# Substitutions in a minibinder against the enamine deaminase RidA

The target is the enamine deaminase RidA (YjgF/YER057c/UK114 family) from Actinomycetes.

Target sequence: MYLAGQCPVAADGSVAEGVLPQVDQVVANTAAALEFAGAEPADVVRTVVYVVTADRAVLSEVWDRLTGSEIGEAFTSASTLVGVAQLGFEGQLVELDVTAALD

Starting minibinder sequence: GRLVKLGSVMVGGRVFQFVIVVEDPDKAREKVIKLLDENIDEKEIEKNIEENGGAAILKSKDVKIQIIAANASAKEYVNAIEELKKELELLQ

Folding the sequences together gives this model.
Amino acid sequence: MYLAGQCPVAADGSVAEGVLPQVDQVVANTAAALEFAGAEPADVVRTVVYVVTADRAVLSEVWDRLTGSEIGEAFTSASTLVGVAQLGFEGQLVELDVTAALD
Amino acid sequence: GRLVKLGSVMVGGRVFQFVIVVEDPDKAREKVIKLLDENIDEKEIEKNIEENGGAAILKSKDVKIQIIAANASAKEYVNAIEELKKELELLQ
Repeated sequence: MYLAGQCPVAADGSVAEGVLPQVDQVVANTAAALEFAGAEPADVVRTVVYVVTADRAVLSEVWDRLTGSEIGEAFTSASTLVGVAQLGFEGQLVELDVTAALD
Repeated sequence: GRLVKLGSVMVGGRVFQFVIVVEDPDKAREKVIKLLDENIDEKEIEKNIEENGGAAILKSKDVKIQIIAANASAKEYVNAIEELKKELELLQ
């Protein structure tokens, strides 16, 4: 299955250096996408967080940044946090797959 | 209830980010694939992007999809729509 998540690409096509700046970009992109959908972070029912790292400390840093962000409520849902060897494009260190459901 | 899926596809080294909203989730995959398949004409996509401020916004009765990429041509948007369709067709 293709991993179809939110990527850390800014509106101008750039990708910040470093995992935490990329998390911040993914947060902004996800917040904008939820707004388009008429959804709130609290409506999120599933997340998958991919991080390019072999170090659990990096996973913890990413998790803390996500849960403390403007979309932090999304991570009270069924969430998976996983370290991977690589993601889909050059320099990509993080990807966030989000599913929301509304009544 | 409404189903919302956020994600991306990579086509030709360019990332296309998408939001899929399905108002009635019954047969959601088939409804999304149908909408994508109806929106592969480059000239119609070019007009769509112009009308929607640089995003491709696809709509049907039950489905809306937003697709955005930096500095992408209408042809590249069509390629991304076709790639997203192929990925959904591979799901069970």

Nothing was tested at the bench, so all structures and effects on binding are model predictions.

## Leu6→Val and Val19→Phe

Making Leu6→Val and Val19→Phe in the binder was predicted to be strongly deleterious, and the variant could not be placed reliably. In the starting design, Leu6 on the first strand nestled among target Gln6, Thr30, Ala33, Leu34 and Val98, while Val19 on the second met target Ala33 and Phe36. Shortening one may have left a cavity, and enlarging the other may have caused crowding.

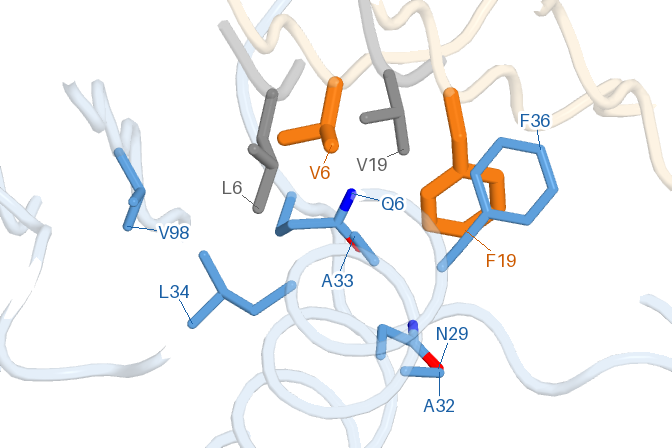
Leu6→Val and Val19→Phe near target Ala33, Leu34, Phe36 and Val98, with old side chains gray, new ones orange and target residues blue. The close-ups each come from a single predicted structure, whose polar contacts are dashed; the discussion ignores those that don't recur across predictions.

## Leu6→Asn and Val15→Ile

Leu6→Asn with Val15→Ile came out behind the starting design in the prediction, with an uncertain binding mode. Asparagine brought a polar amide to a largely nonpolar site, a plausible cost. However, Val15 on the second strand had rested against target Cys7, Val9 and Phe89, and extra bulk there could also have contributed.

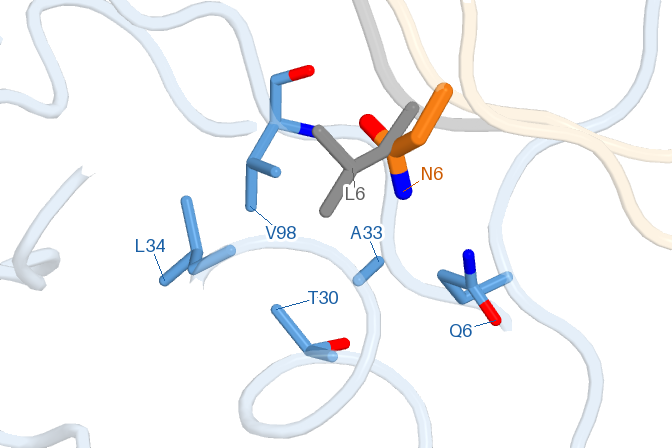
Leu6→Asn among target Gln6, Thr30, Ala33, Leu34 and Val98.

## Ile65→Met

Ile65→Met was predicted to be beneficial and became the running best. Both side chains, on the fourth strand, only grazed target Phe36, and binder Glu87 lost its contact with target Tyr2. These contacts do not explain the gain, though flexible methionine may have fitted better within the binder itself.

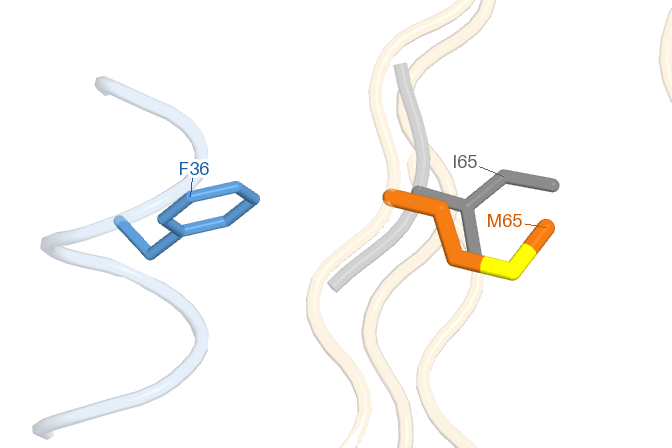
Ile65→Met beside target Phe36.

## Leu6→Arg and Val19→Phe

Together, Leu6→Arg and Val19→Phe were predicted to weaken binding greatly, and no dependable complex emerged. Both original side chains had lain against the target helix around Ala33. A long, charged arginine and a large ring may have been too much to accommodate in that space.

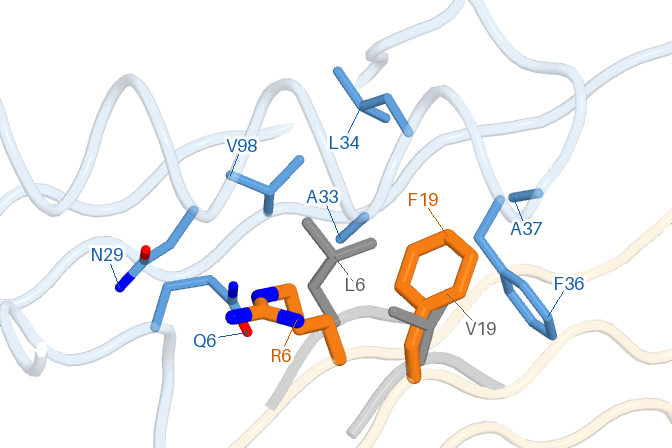
Leu6→Arg and Val19→Phe, laid onto the earlier design's pose, near target Ala33, Leu34, Phe36 and Val98.

## Gln17→Ser and Met65→Ile

Gln17→Ser with the reversion Met65→Ile was inferior by the score. Gln17, on the second strand, had hydrogen-bonded to the backbone of target Cys7, whereas the shorter serine merely brushed target Gln6. The lost bond may have mattered, but the reversion also undid an earlier gain, so serine's share is unclear.

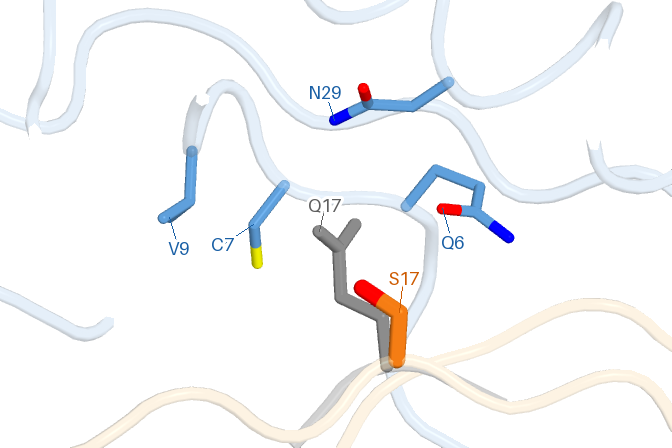
Gln17→Ser near target Gln6, Cys7, Val9 and Asn29.

## Ser8→Trp

Ser8→Trp was predicted to be deleterious. At this first-strand position, tryptophan gave up serine's hydrogen bond to the backbone of target Gly5, but packed against target Ala4, Cys7, Gly88, Phe89 and Glu95, also hydrogen-bonding to the last.

Elsewhere, binder Leu6 lost its backbone bond to target Val98, and binder Val4 and Val15 lost packing on target Ala100 and Cys7, respectively. The large ring seems to have made its own contacts at the expense of the surrounding fit.

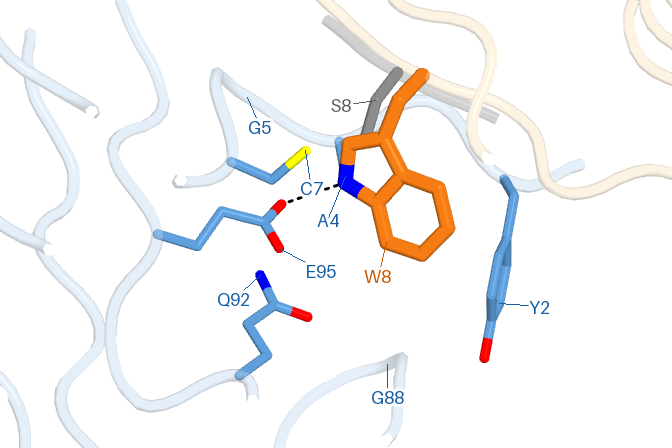
Ser8→Trp near target Ala4, Gly5, Cys7, Gly88 and Glu95.

## Arg2→Leu and Val19→Phe

The variant carrying Arg2→Leu and Val19→Phe came out far behind in the prediction and had no trustworthy placement. Arg2, early in the first strand, had paired with and packed against target Leu102 while hydrogen-bonding to the backbone of target Ala37. Leucine's side chain cannot donate such a bond. Phe19 had now appeared repeatedly in poor variants, though never alone.

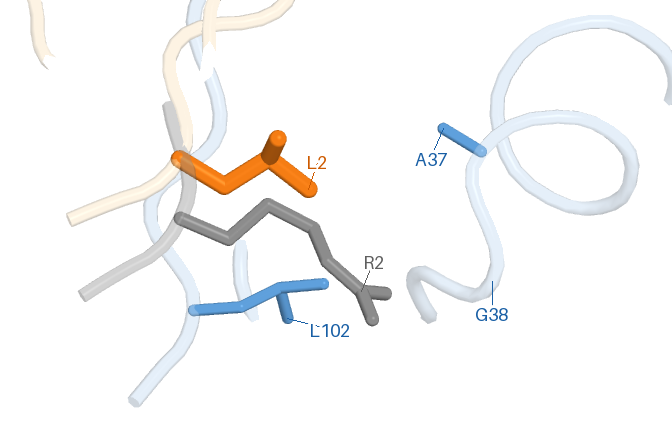
Arg2→Leu beside target Ala37, Gly38 and Leu102.

## Lys5→Thr

Lys5→Thr was predicted to weaken binding. Lysine had formed a salt bridge from the first strand to target Asp97, while threonine made no lasting contact. Binder Leu6 also lost its backbone bond to target Val98. Threonine generally suits strands, so the missing charge pair is the likelier cause.

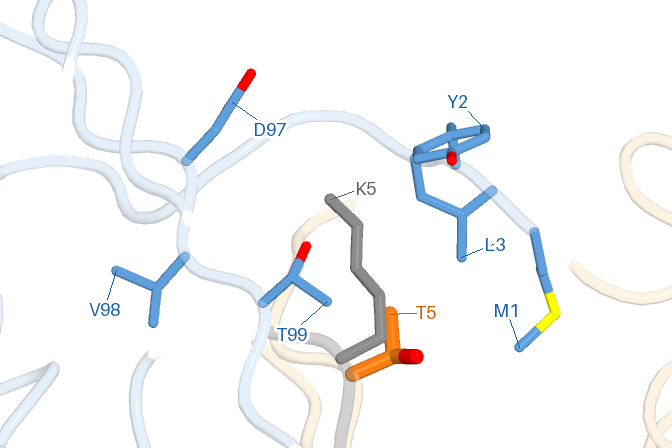
Lys5→Thr near target Asp97, Val98 and Thr99.

## Val19→Gln and Ile20→Gln

Val19→Gln with Ile20→Gln was greatly inferior by the score, leaving the binder's position unresolved. Val19 had covered target Ala33 and Phe36, while its neighbor Ile20 had no persistent target contact. Swapping both branched hydrophobic residues for polar ones could have harmed the interface, the binder's own sheet, or both.

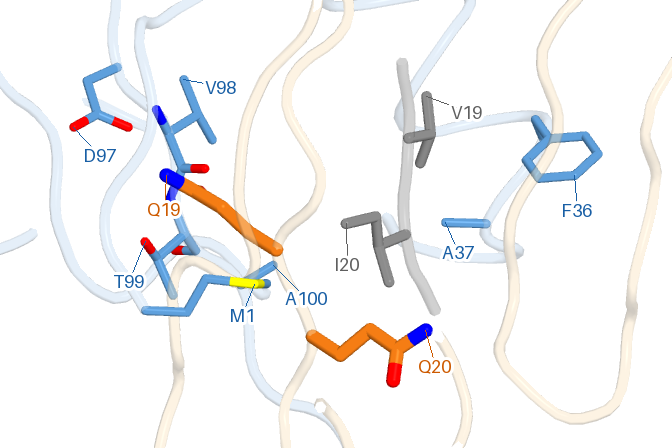
Val19→Gln and Ile20→Gln, laid onto the earlier design's pose, near target Met1, Phe36, Ala37 and Val98.

## Gln17→Pro

Gln17→Pro came out behind the running best in the prediction. The hydrogen bond to the backbone of target Cys7 disappeared, and new packing between binder Leu88 and target Leu3 did not make up the difference. Proline lacks both a polar side chain and a backbone NH, so it may also have disturbed the second strand.

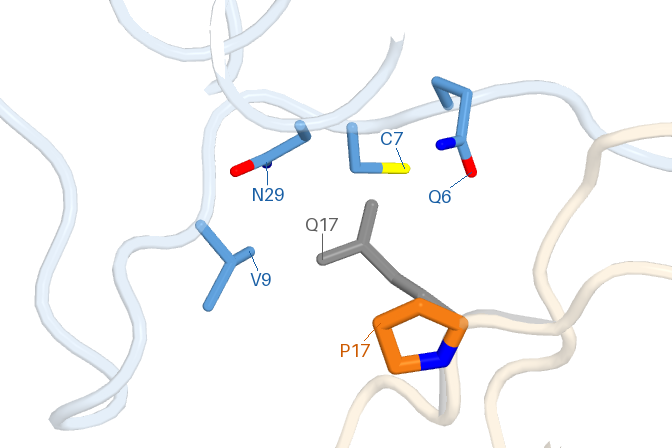
Gln17→Pro near target Gln6, Cys7, Val9 and Asn29.

## Gln17→Pro and Val19→Thr

Combining Gln17→Pro with Val19→Thr was predicted to be strongly deleterious, with no reliable docked arrangement. The drop exceeded that for proline alone, pointing to an added cost at position 19. Threonine is close to valine in shape, so its hydroxyl was probably unwelcome against target Ala33 and Phe36.

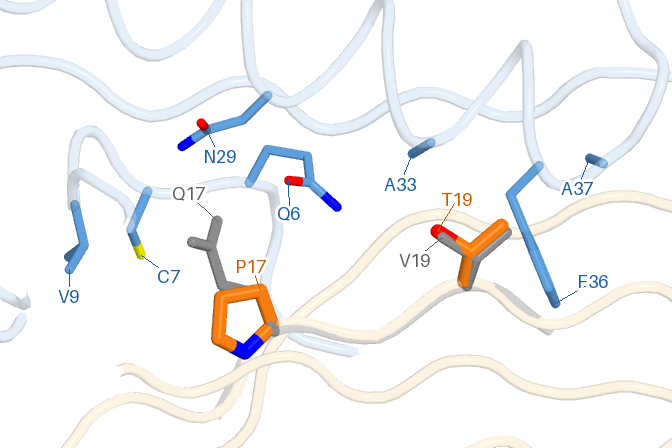
Gln17→Pro and Val19→Thr near target Gln6, Cys7, Ala33 and Phe36.

## Leu6→Arg

Leu6→Arg on its own was predicted to weaken binding severely, and the complex was again uncertain. This substitution was therefore enough for a large loss without Phe19. The site lined by target Thr30, Ala33 and Val98 probably offered neither the room nor the polar partners that a buried arginine needs.

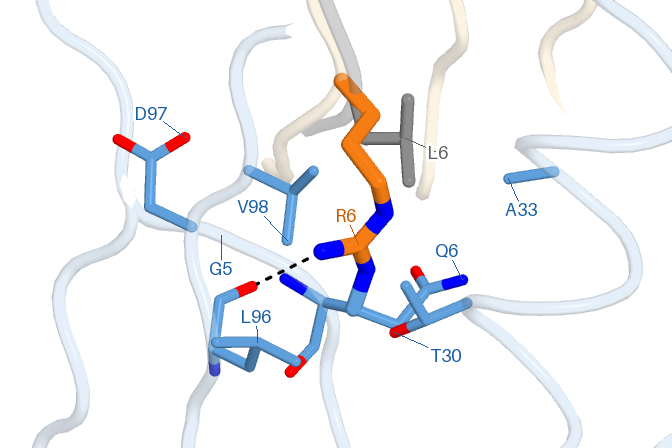
Leu6→Arg among target Gln6, Thr30, Ala33 and Val98.

## Leu3→Glu and Ala70→Leu

By the score, Leu3→Glu with Ala70→Leu was far inferior, and it lacked a credible binding mode. Leu3 on the first strand had lightly touched target Thr99 and Ala100, and Ala70 in a loop had sat against target Asp12. Either the new charge or the added bulk could have been responsible.

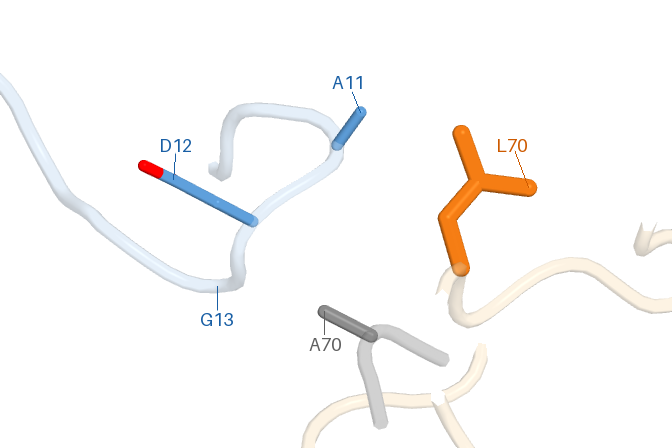
Ala70→Leu beside target Ala11, Asp12 and Gly13.

## Gln17→Asn and Leu84→Ile

Gln17→Asn with Leu84→Ile came out ahead in the prediction, and both were carried forward. Asparagine kept the hydrogen bond to the backbone of target Cys7 and added packing on target Gln6, which also gained a hydrogen bond from the backbone of binder Phe18. In the third helix, Ile84 lost leucine's contact with target Leu3. The shorter amide may have let the second strand settle closer, although neither substitution was tried separately.

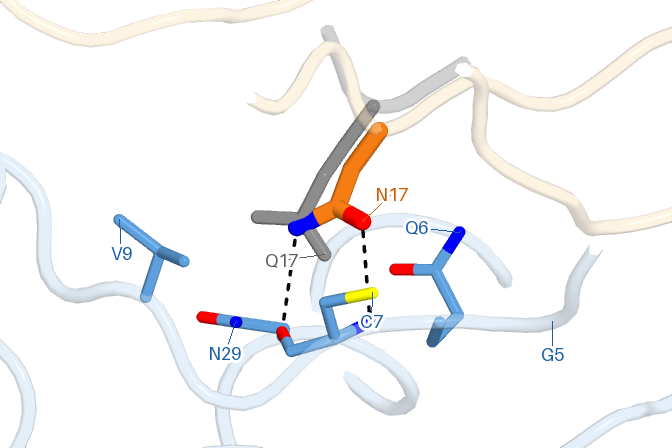
Gln17→Asn near target Gly5, Gln6, Cys7 and Val9.

## Asn71→His and Glu87→Gln

Asn71→His with Glu87→Gln was superior by the score and became the running best. Loop residue Asn71 had only skimmed target Asp12, whereas histidine hydrogen-bonded to its backbone. In the third helix, Gln87 touched target Leu3 more lightly than glutamate had. The new bond or the removal of a charge beside a nonpolar residue might account for the gain.

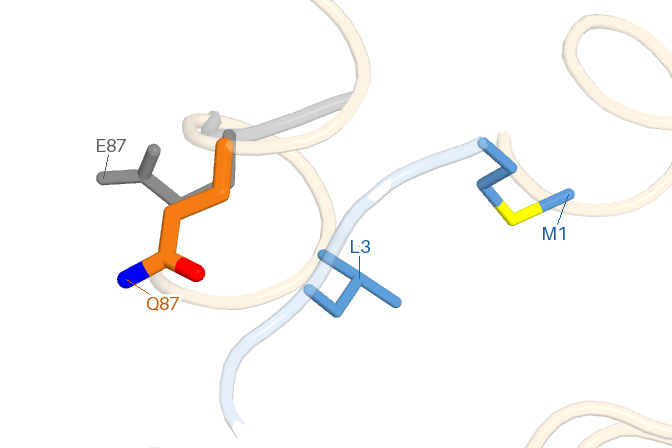
Glu87→Gln near target Met1 and Leu3.

## Asn17→Glu and Ile57→Leu

Asn17→Glu with Ile57→Leu was predicted to weaken binding sharply. Glutamate hydrogen-bonded to target Gln6 and Asn29 but abandoned the backbone of target Cys7. Leu57, on the third strand, still packed against target Phe36.

Binder Arg2 and Phe18 lost their hydrogen bonds to target Ala37 and Gln6, respectively, and binder Val21 came away from target Phe36. A carboxylate cannot donate a hydrogen bond as an amide does, which may have shifted the sheet, but Leu57 cannot be ruled out.

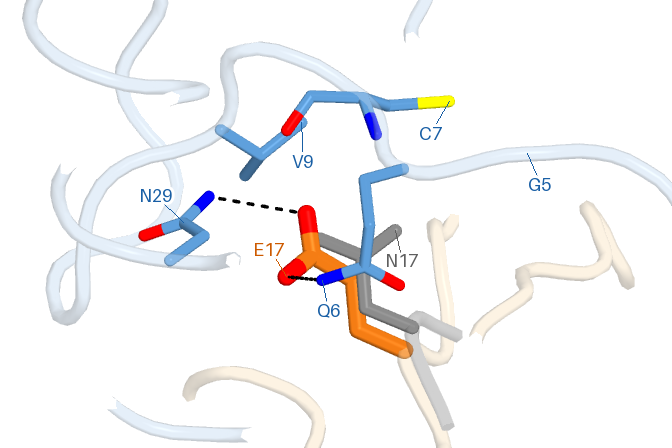
Asn17→Glu near target Gln6, Cys7 and Asn29.

## Leu3→Phe and Leu91→Arg

Leu3→Phe with Leu91→Arg was predicted to be beneficial, and both joined the running best. Phenylalanine turned a glancing contact with target Thr99 into firm packing. In the binder's terminal loop, Leu91 had rested on target Met1 and Tyr2, while arginine only just reached that tyrosine. The ring may have covered the target strand better, or arginine may have suited an exposed position.

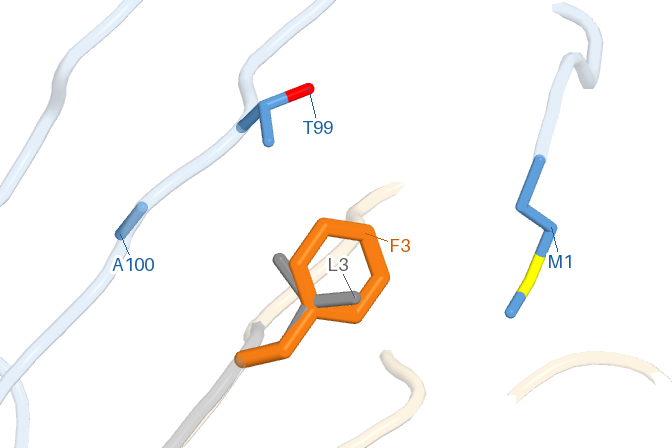
Leu3→Phe near target Met1, Thr99 and Ala100.

## Ile20→Thr

Ile20→Thr was inferior by the score. Isoleucine's faint contacts with target Met1 and Leu3 vanished, and binder Phe18 and Leu88 lost packing on that same segment. Binder Ser8 switched a backbone bond from target Ala4 to Leu3, while binder Lys5 and Val9 gained contacts with target Ala4 and Tyr2, respectively. This rearrangement suggests that Ile20 had supported a nonpolar seat for the target's N-terminus.

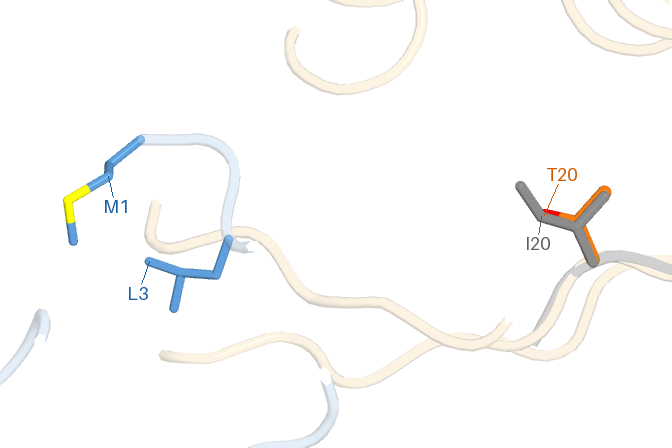
Ile20→Thr near target Met1 and Leu3.

## Gln66→Lys

Gln66→Lys was predicted to be neutral and was not kept. Both residues packed from the fourth strand against target Phe36, probably through their methylene groups, which would make the tip less important. Binder Ser8 lost a backbone bond to target Gly5 without an evident penalty.

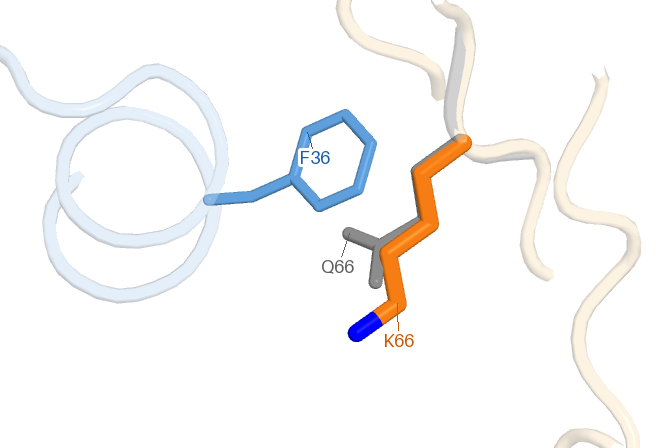
Gln66→Lys beside target Phe36.

## The final design and what the target wants

The best design overall carried Leu3→Phe, Gln17→Asn, Ile65→Met, Asn71→His, Leu84→Ile, Glu87→Gln and Leu91→Arg. It came out far ahead of the start in the prediction, with a confidently modelled interface, although the His71 hydrogen bond was not among its final contacts.

Final minibinder sequence: GRFVKLGSVMVGGRVFNFVIVVEDPDKAREKVIKLLDENIDEKEIEKNIEENGGAAILKSKDVKMQIIAAHASAKEYVNAIEEIKKQLELRQ

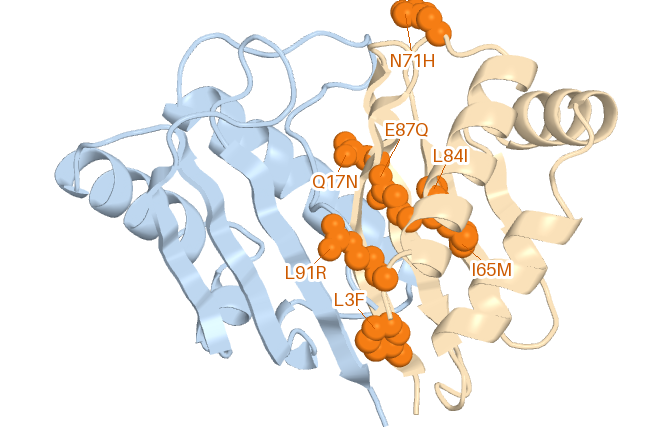
The final complex, with the target pale blue, the binder pale orange and side chains that differ from the start as orange spheres.

The predictions favor a binder whose first strand pairs with the target's, through backbone bonds from Arg2, Val4 and Leu6 to target Leu102, Ala100 and Val98. Along that strand, they favor a hydrophobic leucine at 6, a positive charge at 5 facing target Asp97, and a small polar residue at 8. Phenylalanine at 3 belonged to an improved pair.

On the second strand, they favor an amide at 17 that bonds to the backbone of target Cys7, a compact nonpolar residue at 19 against target Ala33 and Phe36, and a hydrophobic one at 20. Binder Val21, Ile57, Lys64 and Gln66 completed the packing around target Phe36, with lysine tolerated at 66. Methionine was preferred to isoleucine at 65.

The clearest things to avoid, by these predictions, are arginine at 6, tryptophan at 8, proline at 17, and threonine at 5 or 20. Larger or more polar residues at 19 are also suspect, although they were only tried alongside other substitutions.